Mutating a Minibinder Against a RelE/ParE Family Toxin

The target was a type II toxin-antitoxin system toxin of the RelE/ParE family, from Acidobacteriota. In nature, such toxins are held in check by a partner antitoxin protein.

Target sequence: MRRIVFSAEAKSDIRAIPQHIAMNILAAIHRFAEHGIGDVKELRGEAGEKRLRVGDYRVRFTEEHPQTLHIHTVRNRKDAYR

The binder was a 74-residue minibinder.

Starting design: QEEMVREVFAFLKRKGVPLSPPLRRMARYAGREFAKALAKVPDPGERARTARQLMSLLAAVLSDNENFAADDDQ

This is the structural model for those sequences.
Amino acid sequence: MRRIVFSAEAKSDIRAIPQHIAMNILAAIHRFAEHGIGDVKELRGEAGEKRLRVGDYRVRFTEEHPQTLHIHTVRNRKDAYR
Amino acid sequence: QEEMVREVFAFLKRKGVPLSPPLRRMARYAGREFAKALAKVPDPGERARTARQLMSLLAAVLSDNENFAADDDQ
Repeated sequence: MRRIVFSAEAKSDIRAIPQHIAMNILAAIHRFAEHGIGDVKELRGEAGEKRLRVGDYRVRFTEEHPQTLHIHTVRNRKDAYR
Repeated sequence: QEEMVREVFAFLKRKGVPLSPPLRRMARYAGREFAKALAKVPDPGERARTARQLMSLLAAVLSDNENFAADDDQ
């Protein structure tokens, strides 16, 4: 599994999400970090930023060498671009 | 499920994660969900590795340390 680091904002986001949804999001992050599987797209603007889609939520992250994922935010689709 | 919940609490304590009442509820829920997911993993070695990865990920979310990283380390 790649190393995963959560920003303070991402931790706050996840803690505010209902538990069953939060667990689904963590499972999706785990699958991506371990197997490279997930609905991932590159975002325009900031170099290297991507988002992982999990239901109505978007996990924004960057990838760093060596093998580290930095999770920036976890937001509902409605809030992901605000 | 009870064994996995106990392991989650032990892991979080080892990592210095504060266990306020809301966080205890989340950790208990997570432990039960991890047990369900791990029951689907037939290989004991893979199951143990996956358990550590999931607990490490949970600890990373619940930790106040900004530099805390989830990885395979125990």

Structures and binding outcomes alike were computed by a structure prediction model; nothing was measured.

In the modelled complex, the starting design met the toxin through its second and third helices and the loop after them. On helix 2, the binder's Y29 and A30 rested on the target's M23, with Y29 also covering Q19 and H20. On helix 3, L57, A60 and V61 covered a greasy patch built from the target's I4, F6, I14 and L26. Around that patch sat polar contacts: the binder's R49 paired with the target's E34, its D64 paired with R15, and backbone hydrogen bonds ran from the binder's loop to K11, R15 and I4.

Each trial below changed two or three residues of the parent sequence, meaning the best design so far. Try guessing each result before reading on.

Trial 1. The mutations were F34L, L58Y and F68L. In the binder, F34 lightly touched the target's M23, F68 grazed I4 and V5, and L58 had no steady target contact. Put simply, this trio was predicted to make the binder stick to the target much less tightly, so the parent sequence stayed. The model could not settle on a placement for the variant, so there were no new contacts to read. Perhaps L58 helps hold the binder itself together, a job for which tyrosine is bulkier and more polar.

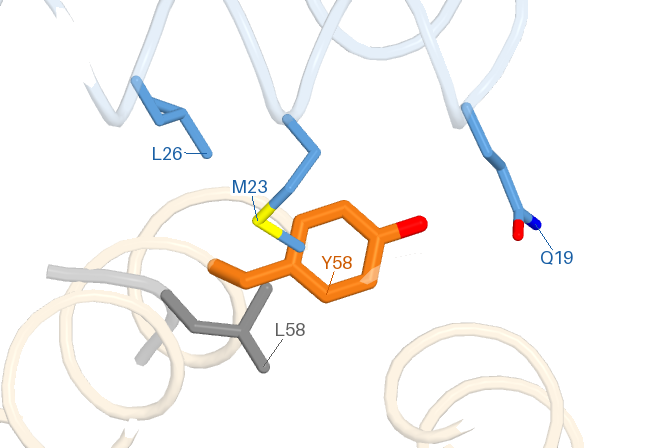
L58Y with the target's Q19, M23 and L26; the old side chain is gray, the new one orange and the target's residues blue. Here and below, any dashes link polar atoms that lie close in one sampled model; the description keeps to bonds found in a majority of the models.

Trial 2. The mutations were L62M and E66L. The binder's L62 made a backbone hydrogen bond to the target's R15, while E66 brushed V5, F6, A8 and K11. So here's the deal with the L62M, E66L variant: it was predicted to bind the target worse, and the parent sequence was kept. L66 gained a backbone hydrogen bond to K11, but N65 lost its own, and M62 only grazed R15. The lost anchor at R15 probably hurt.

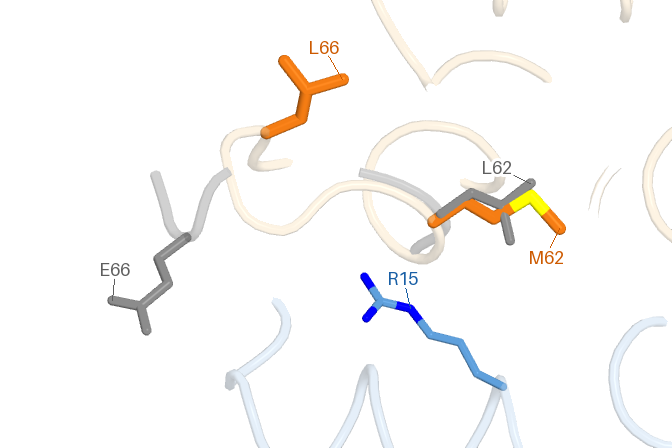
E66L and L62M with the target's R15, the old binder laid onto the new pose.

Trial 3. The mutations were R49H, L58Q and D72E. The binder's R49 formed a salt bridge with the target's E34, D72 rested on M1, and L58 again had no steady target contact. The variant's predicted binding fell far short of the parent sequence, which carried on unchanged. No trustworthy arrangement emerged from the model. Histidine is mostly uncharged at neutral pH, so it was likely a weaker partner for E34 than arginine.

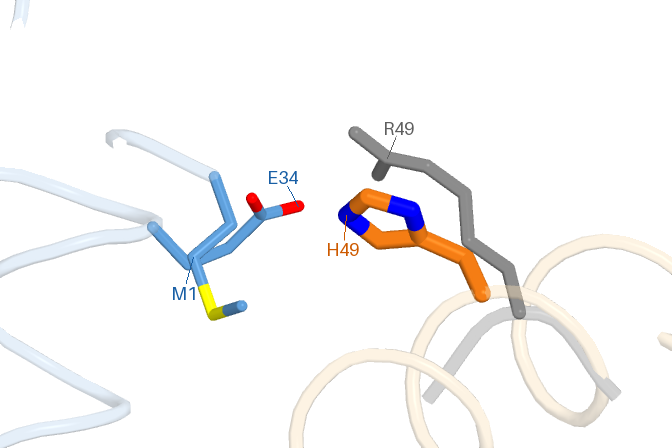
R49H with the target's M1 and E34, the variant laid onto the earlier design's pose.

Trial 4. The mutations were L62K, F68D and A69V. The binder's L62 held the target's R15 through its backbone, F68 skimmed I4 and V5, and A69 skimmed R3, I4 and V5. The affinity conferred by this set was predicted to trail that of the parent sequence by a wide margin, so none of it was kept. Again the modelled pose was unreliable. One likely problem was F68D, which put a charge beside the greasy I4 and V5.

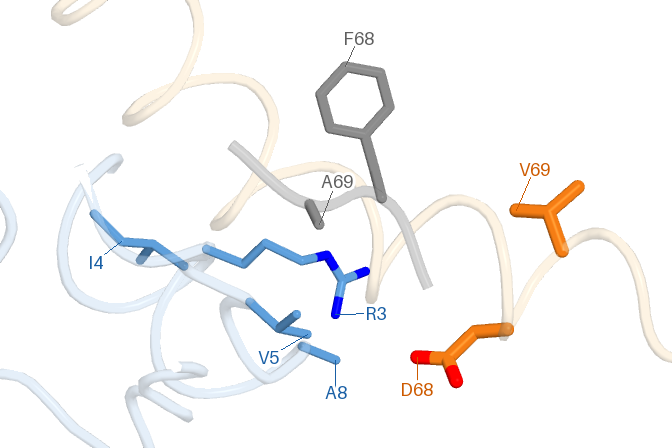
A69V and F68D with the target's R3, I4, V5 and A8, the variant laid onto the earlier design's pose.

Trial 5. The mutations were R49K, L57R and A60L. The binder's R49 paired with the target's E34, L57 packed against I4, F6, L26 and H30, and A60 sat on F6. Introduce these three and what you got was a large predicted decline in binding; the parent sequence remained. The model gave no dependable placement. L57R probably mattered, since it pushed a charged side chain toward a greasy patch.

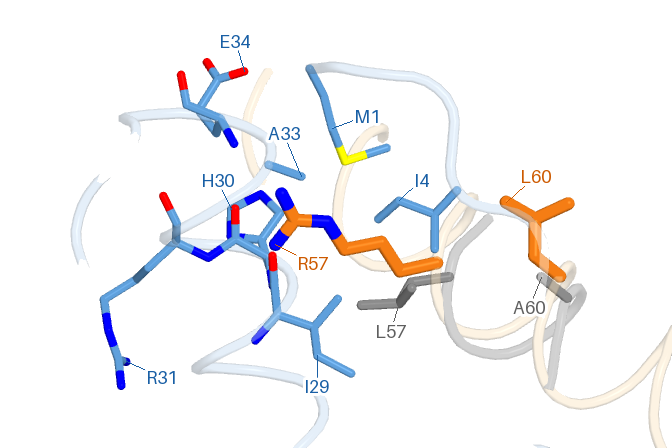
L57R and A60L with the target's M1, I4, I29, H30, R31, A33 and E34, the variant laid onto the earlier design's pose.

Trial 6. The mutations were Y29F, F68E and D71E. The binder's Y29 covered the target's Q19, H20 and M23, F68 lightly met I4 and V5, and D71 lay against R3. Looked at the three together. Predicted call: reduced binding, with the parent sequence retained. F29 kept all of Y29's contacts and E71 gained a salt bridge with R3, but E68 lost its steady contact. Swapping an aromatic ring for a charge at 68 may have cost more than the salt bridge returned.

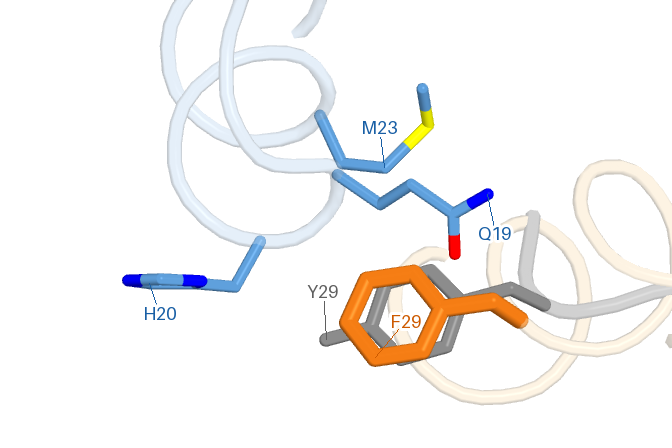
Y29F with the target's Q19, H20 and M23.

Trial 7. The mutations were S20N, R24E and N65G. Neither S20 nor R24 of the binder had a steady target contact; N65 made a backbone hydrogen bond to the target's K11. Put simply, the set was predicted to make the binder stick to the target less tightly, and the parent sequence stood. G65 kept the bond to K11, and positions 20 and 24 still touched nothing. Elsewhere, Q53 lost its hydrogen bond to E34. Glycine is flexible and may have loosened the loop, though the contacts don't settle the matter.

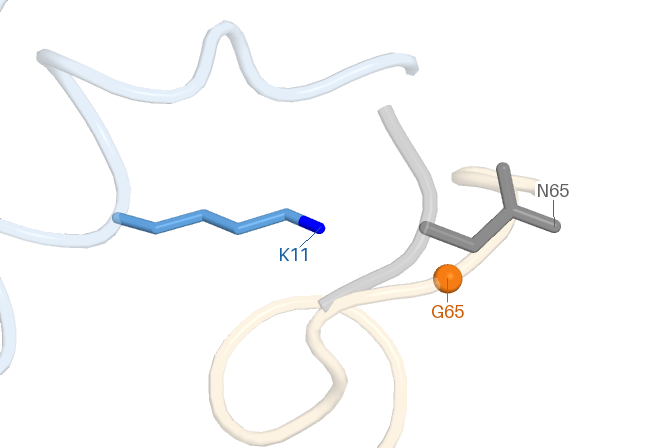
N65G with the target's K11.

Trial 8. The mutations were F68Y and A69E. The binder's F68 grazed the target's I4 and V5, and A69 grazed R3, I4 and V5. So here's the deal with the F68Y, A69E variant: it was predicted to bind the target worse, and the parent sequence went forward. Y68 had no steady contact left, while E69 now pressed on V5. A charged side chain against a greasy valine was probably a poor match.

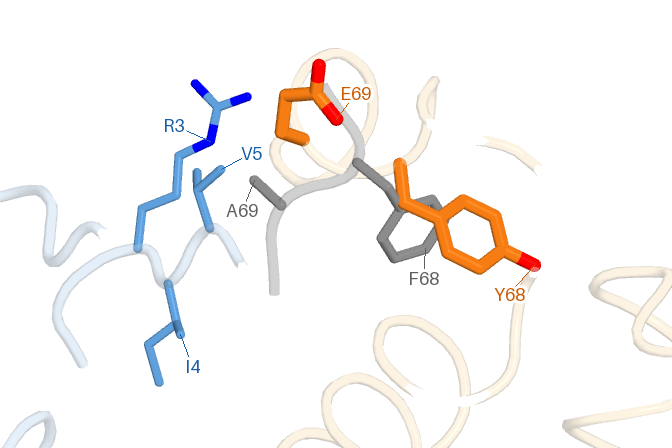
A69E and F68Y with the target's R3, I4 and V5.

Trial 9. The mutations were Q53E and A70Q. The binder's Q53 packed against the target's M1 and H30 and hydrogen-bonded to H30 and E34; A70 shared a backbone-to-backbone hydrogen bond with I4. The variant's predicted binding strongly underperformed the parent sequence, which was kept. E53 still reached M1 and H30 but now sat near E34, and Q70 lost the bond to I4. Repulsion between the two acids, E53 and E34, was a likely cost.

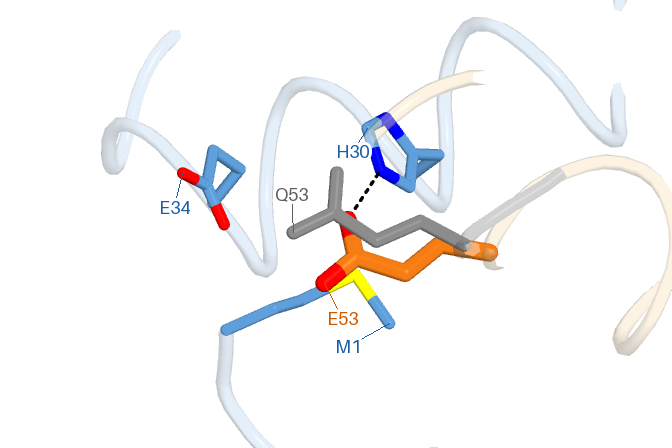
Q53E with the target's M1, H30 and E34.

Trial 10. The mutations were Y29F, L57I and N65D. The binder's Y29 covered the target's Q19, H20 and M23, L57 packed against I4, F6, L26 and H30, and N65 held K11 through its backbone. The affinity conferred by the trio was predicted to exceed that of the parent sequence, so all three were carried forward. F29 and D65 kept the earlier contacts, while I57 kept its own and added M1. That extra greasy contact may have helped, but the trial can't say which mutation mattered.

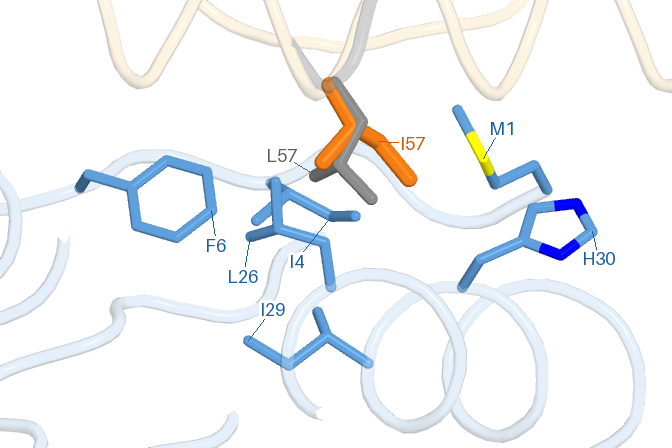
L57I with the target's M1, I4, F6, L26, I29 and H30.

Trial 11. The mutations were L54R and A69V. The binder's L54 rested on the target's H30, and A69 only skimmed R3, I4 and V5. Introduce this pair and what you got was a predicted improvement in binding; both joined the parent sequence. R54 packed against A27 and H30 and hydrogen-bonded to H30, despite lying near the like-charged R31. V69 now packed against R3 and V5. Larger side chains probably filled space at both sites, though the pair wasn't separated.

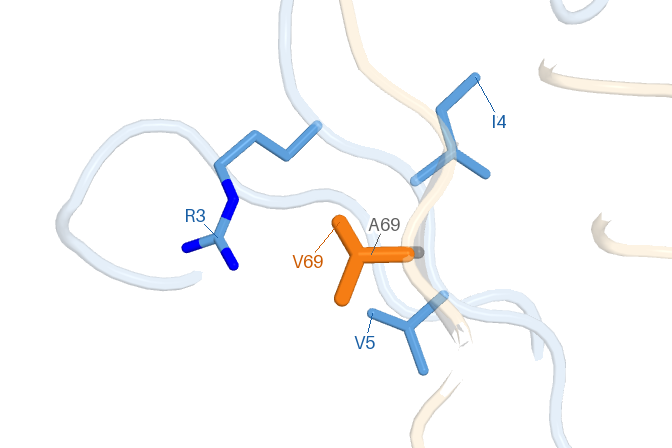
A69V with the target's R3, I4 and V5.

Trial 12. The mutations were Q53R and S63F. The binder's Q53 met the target's M1, H30 and E34, and S63 made backbone hydrogen bonds to K11 and R15. Looked at both together. Predicted call: much reduced binding, so the parent sequence stayed. R53 gained a salt bridge with E34 and a hydrogen bond to the backbone of R2, but F63 kept only the bond to K11. I57 and D72 also lost contacts with M1. These losses may outweigh the gains, but the contacts don't fully explain so large a drop.

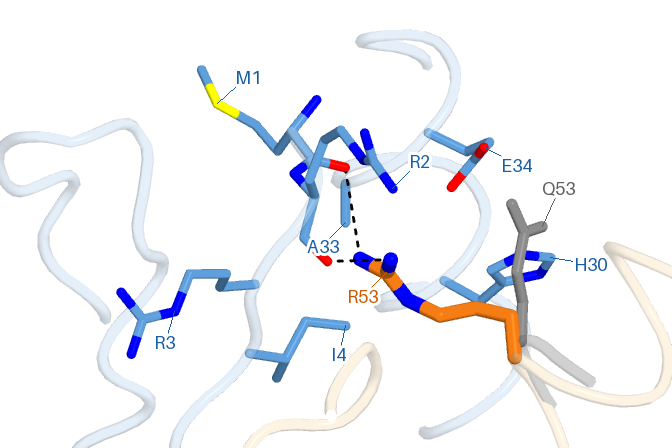
Q53R with the target's M1, R2, R3, I4, H30, A33 and E34.

Trial 13. The mutations were R54Q, D64Y and A70L. The binder's R54 packed against the target's A27 and H30 and hydrogen-bonded to H30, D64 lay near K11 and R15, and A70 bonded backbone-to-backbone with I4. Put simply, the set was predicted to make the binder stick to the target much less tightly, and the parent sequence was retained. The model found no placement it could support. D64Y removed a negative charge facing two positive residues, a plausible loss.

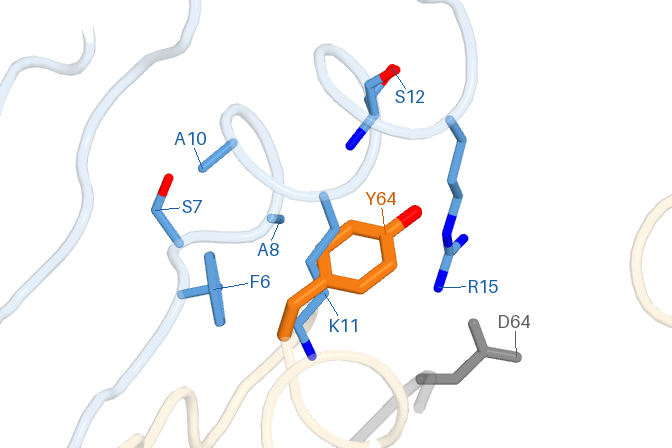
D64Y with the target's F6, S7, A8, A10, K11, S12 and R15, the variant laid onto the earlier design's pose.

Trial 14. The mutations were F29Y, F68A and V69E. The binder's F29 covered the target's Q19, H20 and M23, F68 brushed I4 and V5, and V69 packed against R3 and V5. So here's the deal with this variant: it was predicted to bind the target worse, and the parent sequence held. Y29 kept F29's contacts, A68 made only light ones, and E69 exchanged its packing for a salt bridge with R3. That trade probably didn't pay for the lost greasy contact with V5.

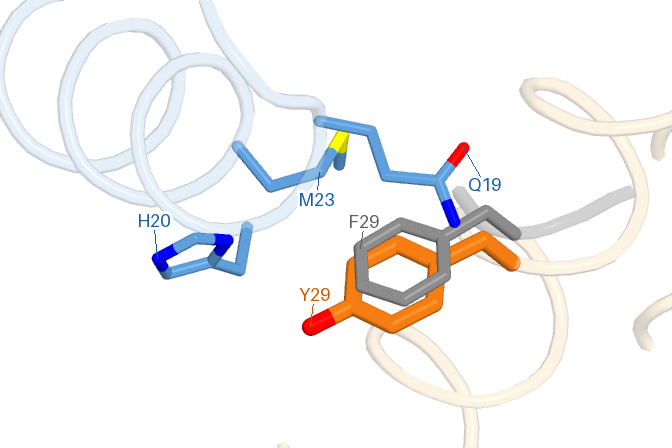
F29Y with the target's Q19, H20 and M23.

Trial 15. The mutations were I57F and A60W. The binder's I57 packed against the target's M1, I4, F6, L26 and H30, and A60 sat on F6. The variant's predicted binding was far below that of the parent sequence, which remained in place. The modelled complex could not be trusted in detail. Both newcomers were greasy but much larger, so crowding is the likeliest explanation.

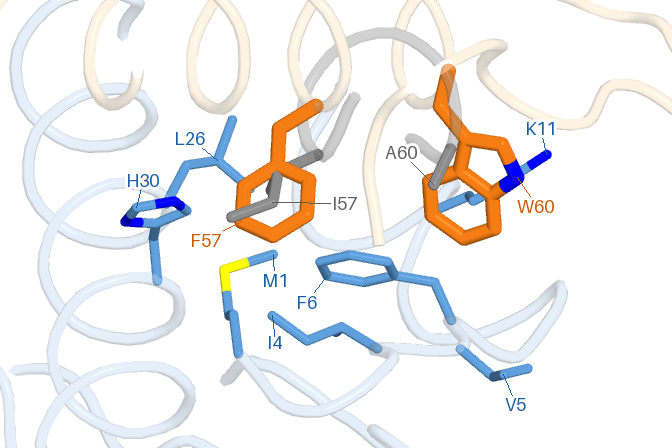
I57F and A60W with the target's M1, I4, V5, F6, K11, L26 and H30.

Trial 16. The mutations were P18K, E66P and N67K. The binder's E66 lightly touched the target's V5, F6 and K11; P18 and N67 had no steady target contact. The affinity conferred by the set was predicted to exceed that of the parent sequence, and all three were adopted. K18 and K67 still touched nothing steadily, and P66 only grazed V5 and K11. The contacts don't explain the gain; proline may have stiffened the loop.

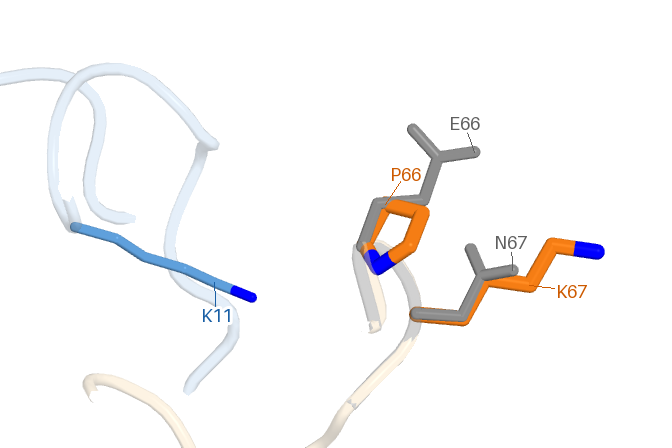
E66P and N67K with the target's K11.

Trial 17. The mutations were R49N, L62Q and A70S. The binder's R49 formed a salt bridge with the target's E34, L62 held R15 through its backbone, and A70 held I4 the same way. Introduce these three and what you got was a large predicted decline in binding, so the parent sequence stood. Q62 and S70 kept their backbone bonds, and S70 even added a side-chain bond to the backbone of I4. N49 barely met E34, and losing that charge pairing was probably costly.

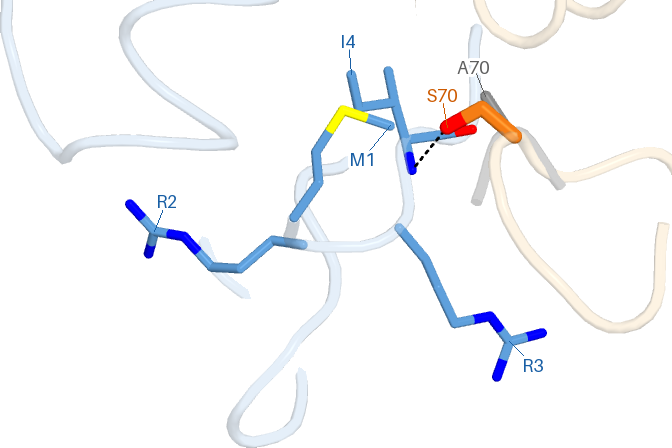
A70S with the target's M1, R2, R3 and I4.

Trial 18. The mutations were S20N, E33A and R54L. The binder's S20 had no steady target contact, E33 packed against the target's M23, and R54 packed against A27 and H30 and hydrogen-bonded to H30. Looked at all three together. Predicted call: about the same binding, so the parent sequence was left alone. A33 still met M23, N20 touched nothing steadily, and L54 kept only H30. Losing the hydrogen bond may have been offset by removing a positive charge from near R31.

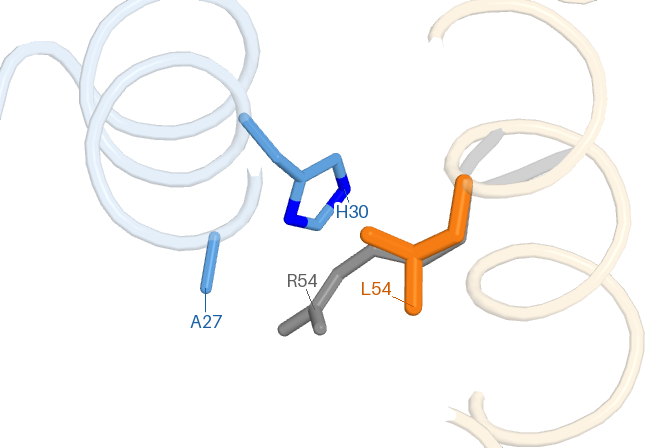
R54L with the target's A27 and H30.

The overall best was therefore the parent sequence adopted in trial 16, predicted to bind far better than the starting design. It carried P18K, Y29F, L54R, L57I, N65D, E66P, N67K and A69V.

Final design: QEEMVREVFAFLKRKGVKLSPPLRRMARFAGREFAKALAKVPDPGERARTARQRMSILAAVLSDDPKFVADDDQ

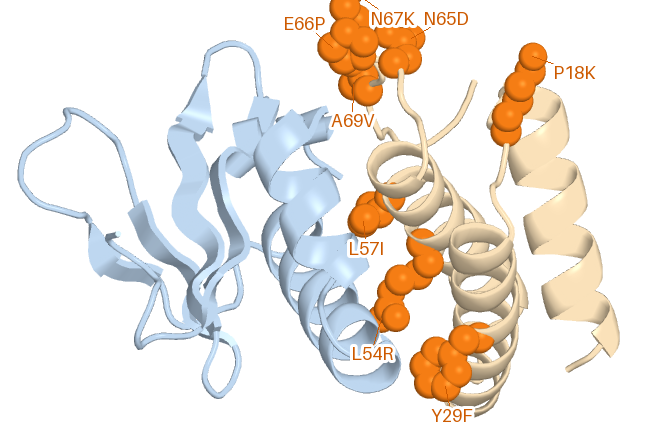
The whole final complex, with the target in pale blue, the binder in pale orange and the side chains that differ from the start as orange spheres.

What did this target want, according to the predictions? At its center, the greasy patch of I4, F6 and L26 favored a mid-sized greasy side chain at binder position 57. Isoleucine appeared in an improved set, while arginine and phenylalanine appeared in sets that fell sharply. Position 60 favored staying small, as both larger replacements came in failing sets. At 29, either aromatic ring covered Q19, H20 and M23, so the choice between them remains open.

Around the patch, charge and polarity mattered. Arginine at 49 was favored opposite E34; histidine, lysine and asparagine all appeared in sets that did far worse. Glutamine at 53 was favored over an acid or arginine. At 54, arginine joined a gain, yet leucine later came in a set that scored level, so its value is uncertain. Aspartate at 64 suited the positive K11 and R15.

Along the loop, the predictions favored valine at 69 over glutamate, phenylalanine at 68 over every substitute tried, and alanine at 70, where backbone pairing with I4 was available. The things to avoid were charges pushed into the greasy patch, acids beside E34 and oversized side chains in tight spots. Because mutations always arrived together, these are preferences to test one at a time, not settled rules.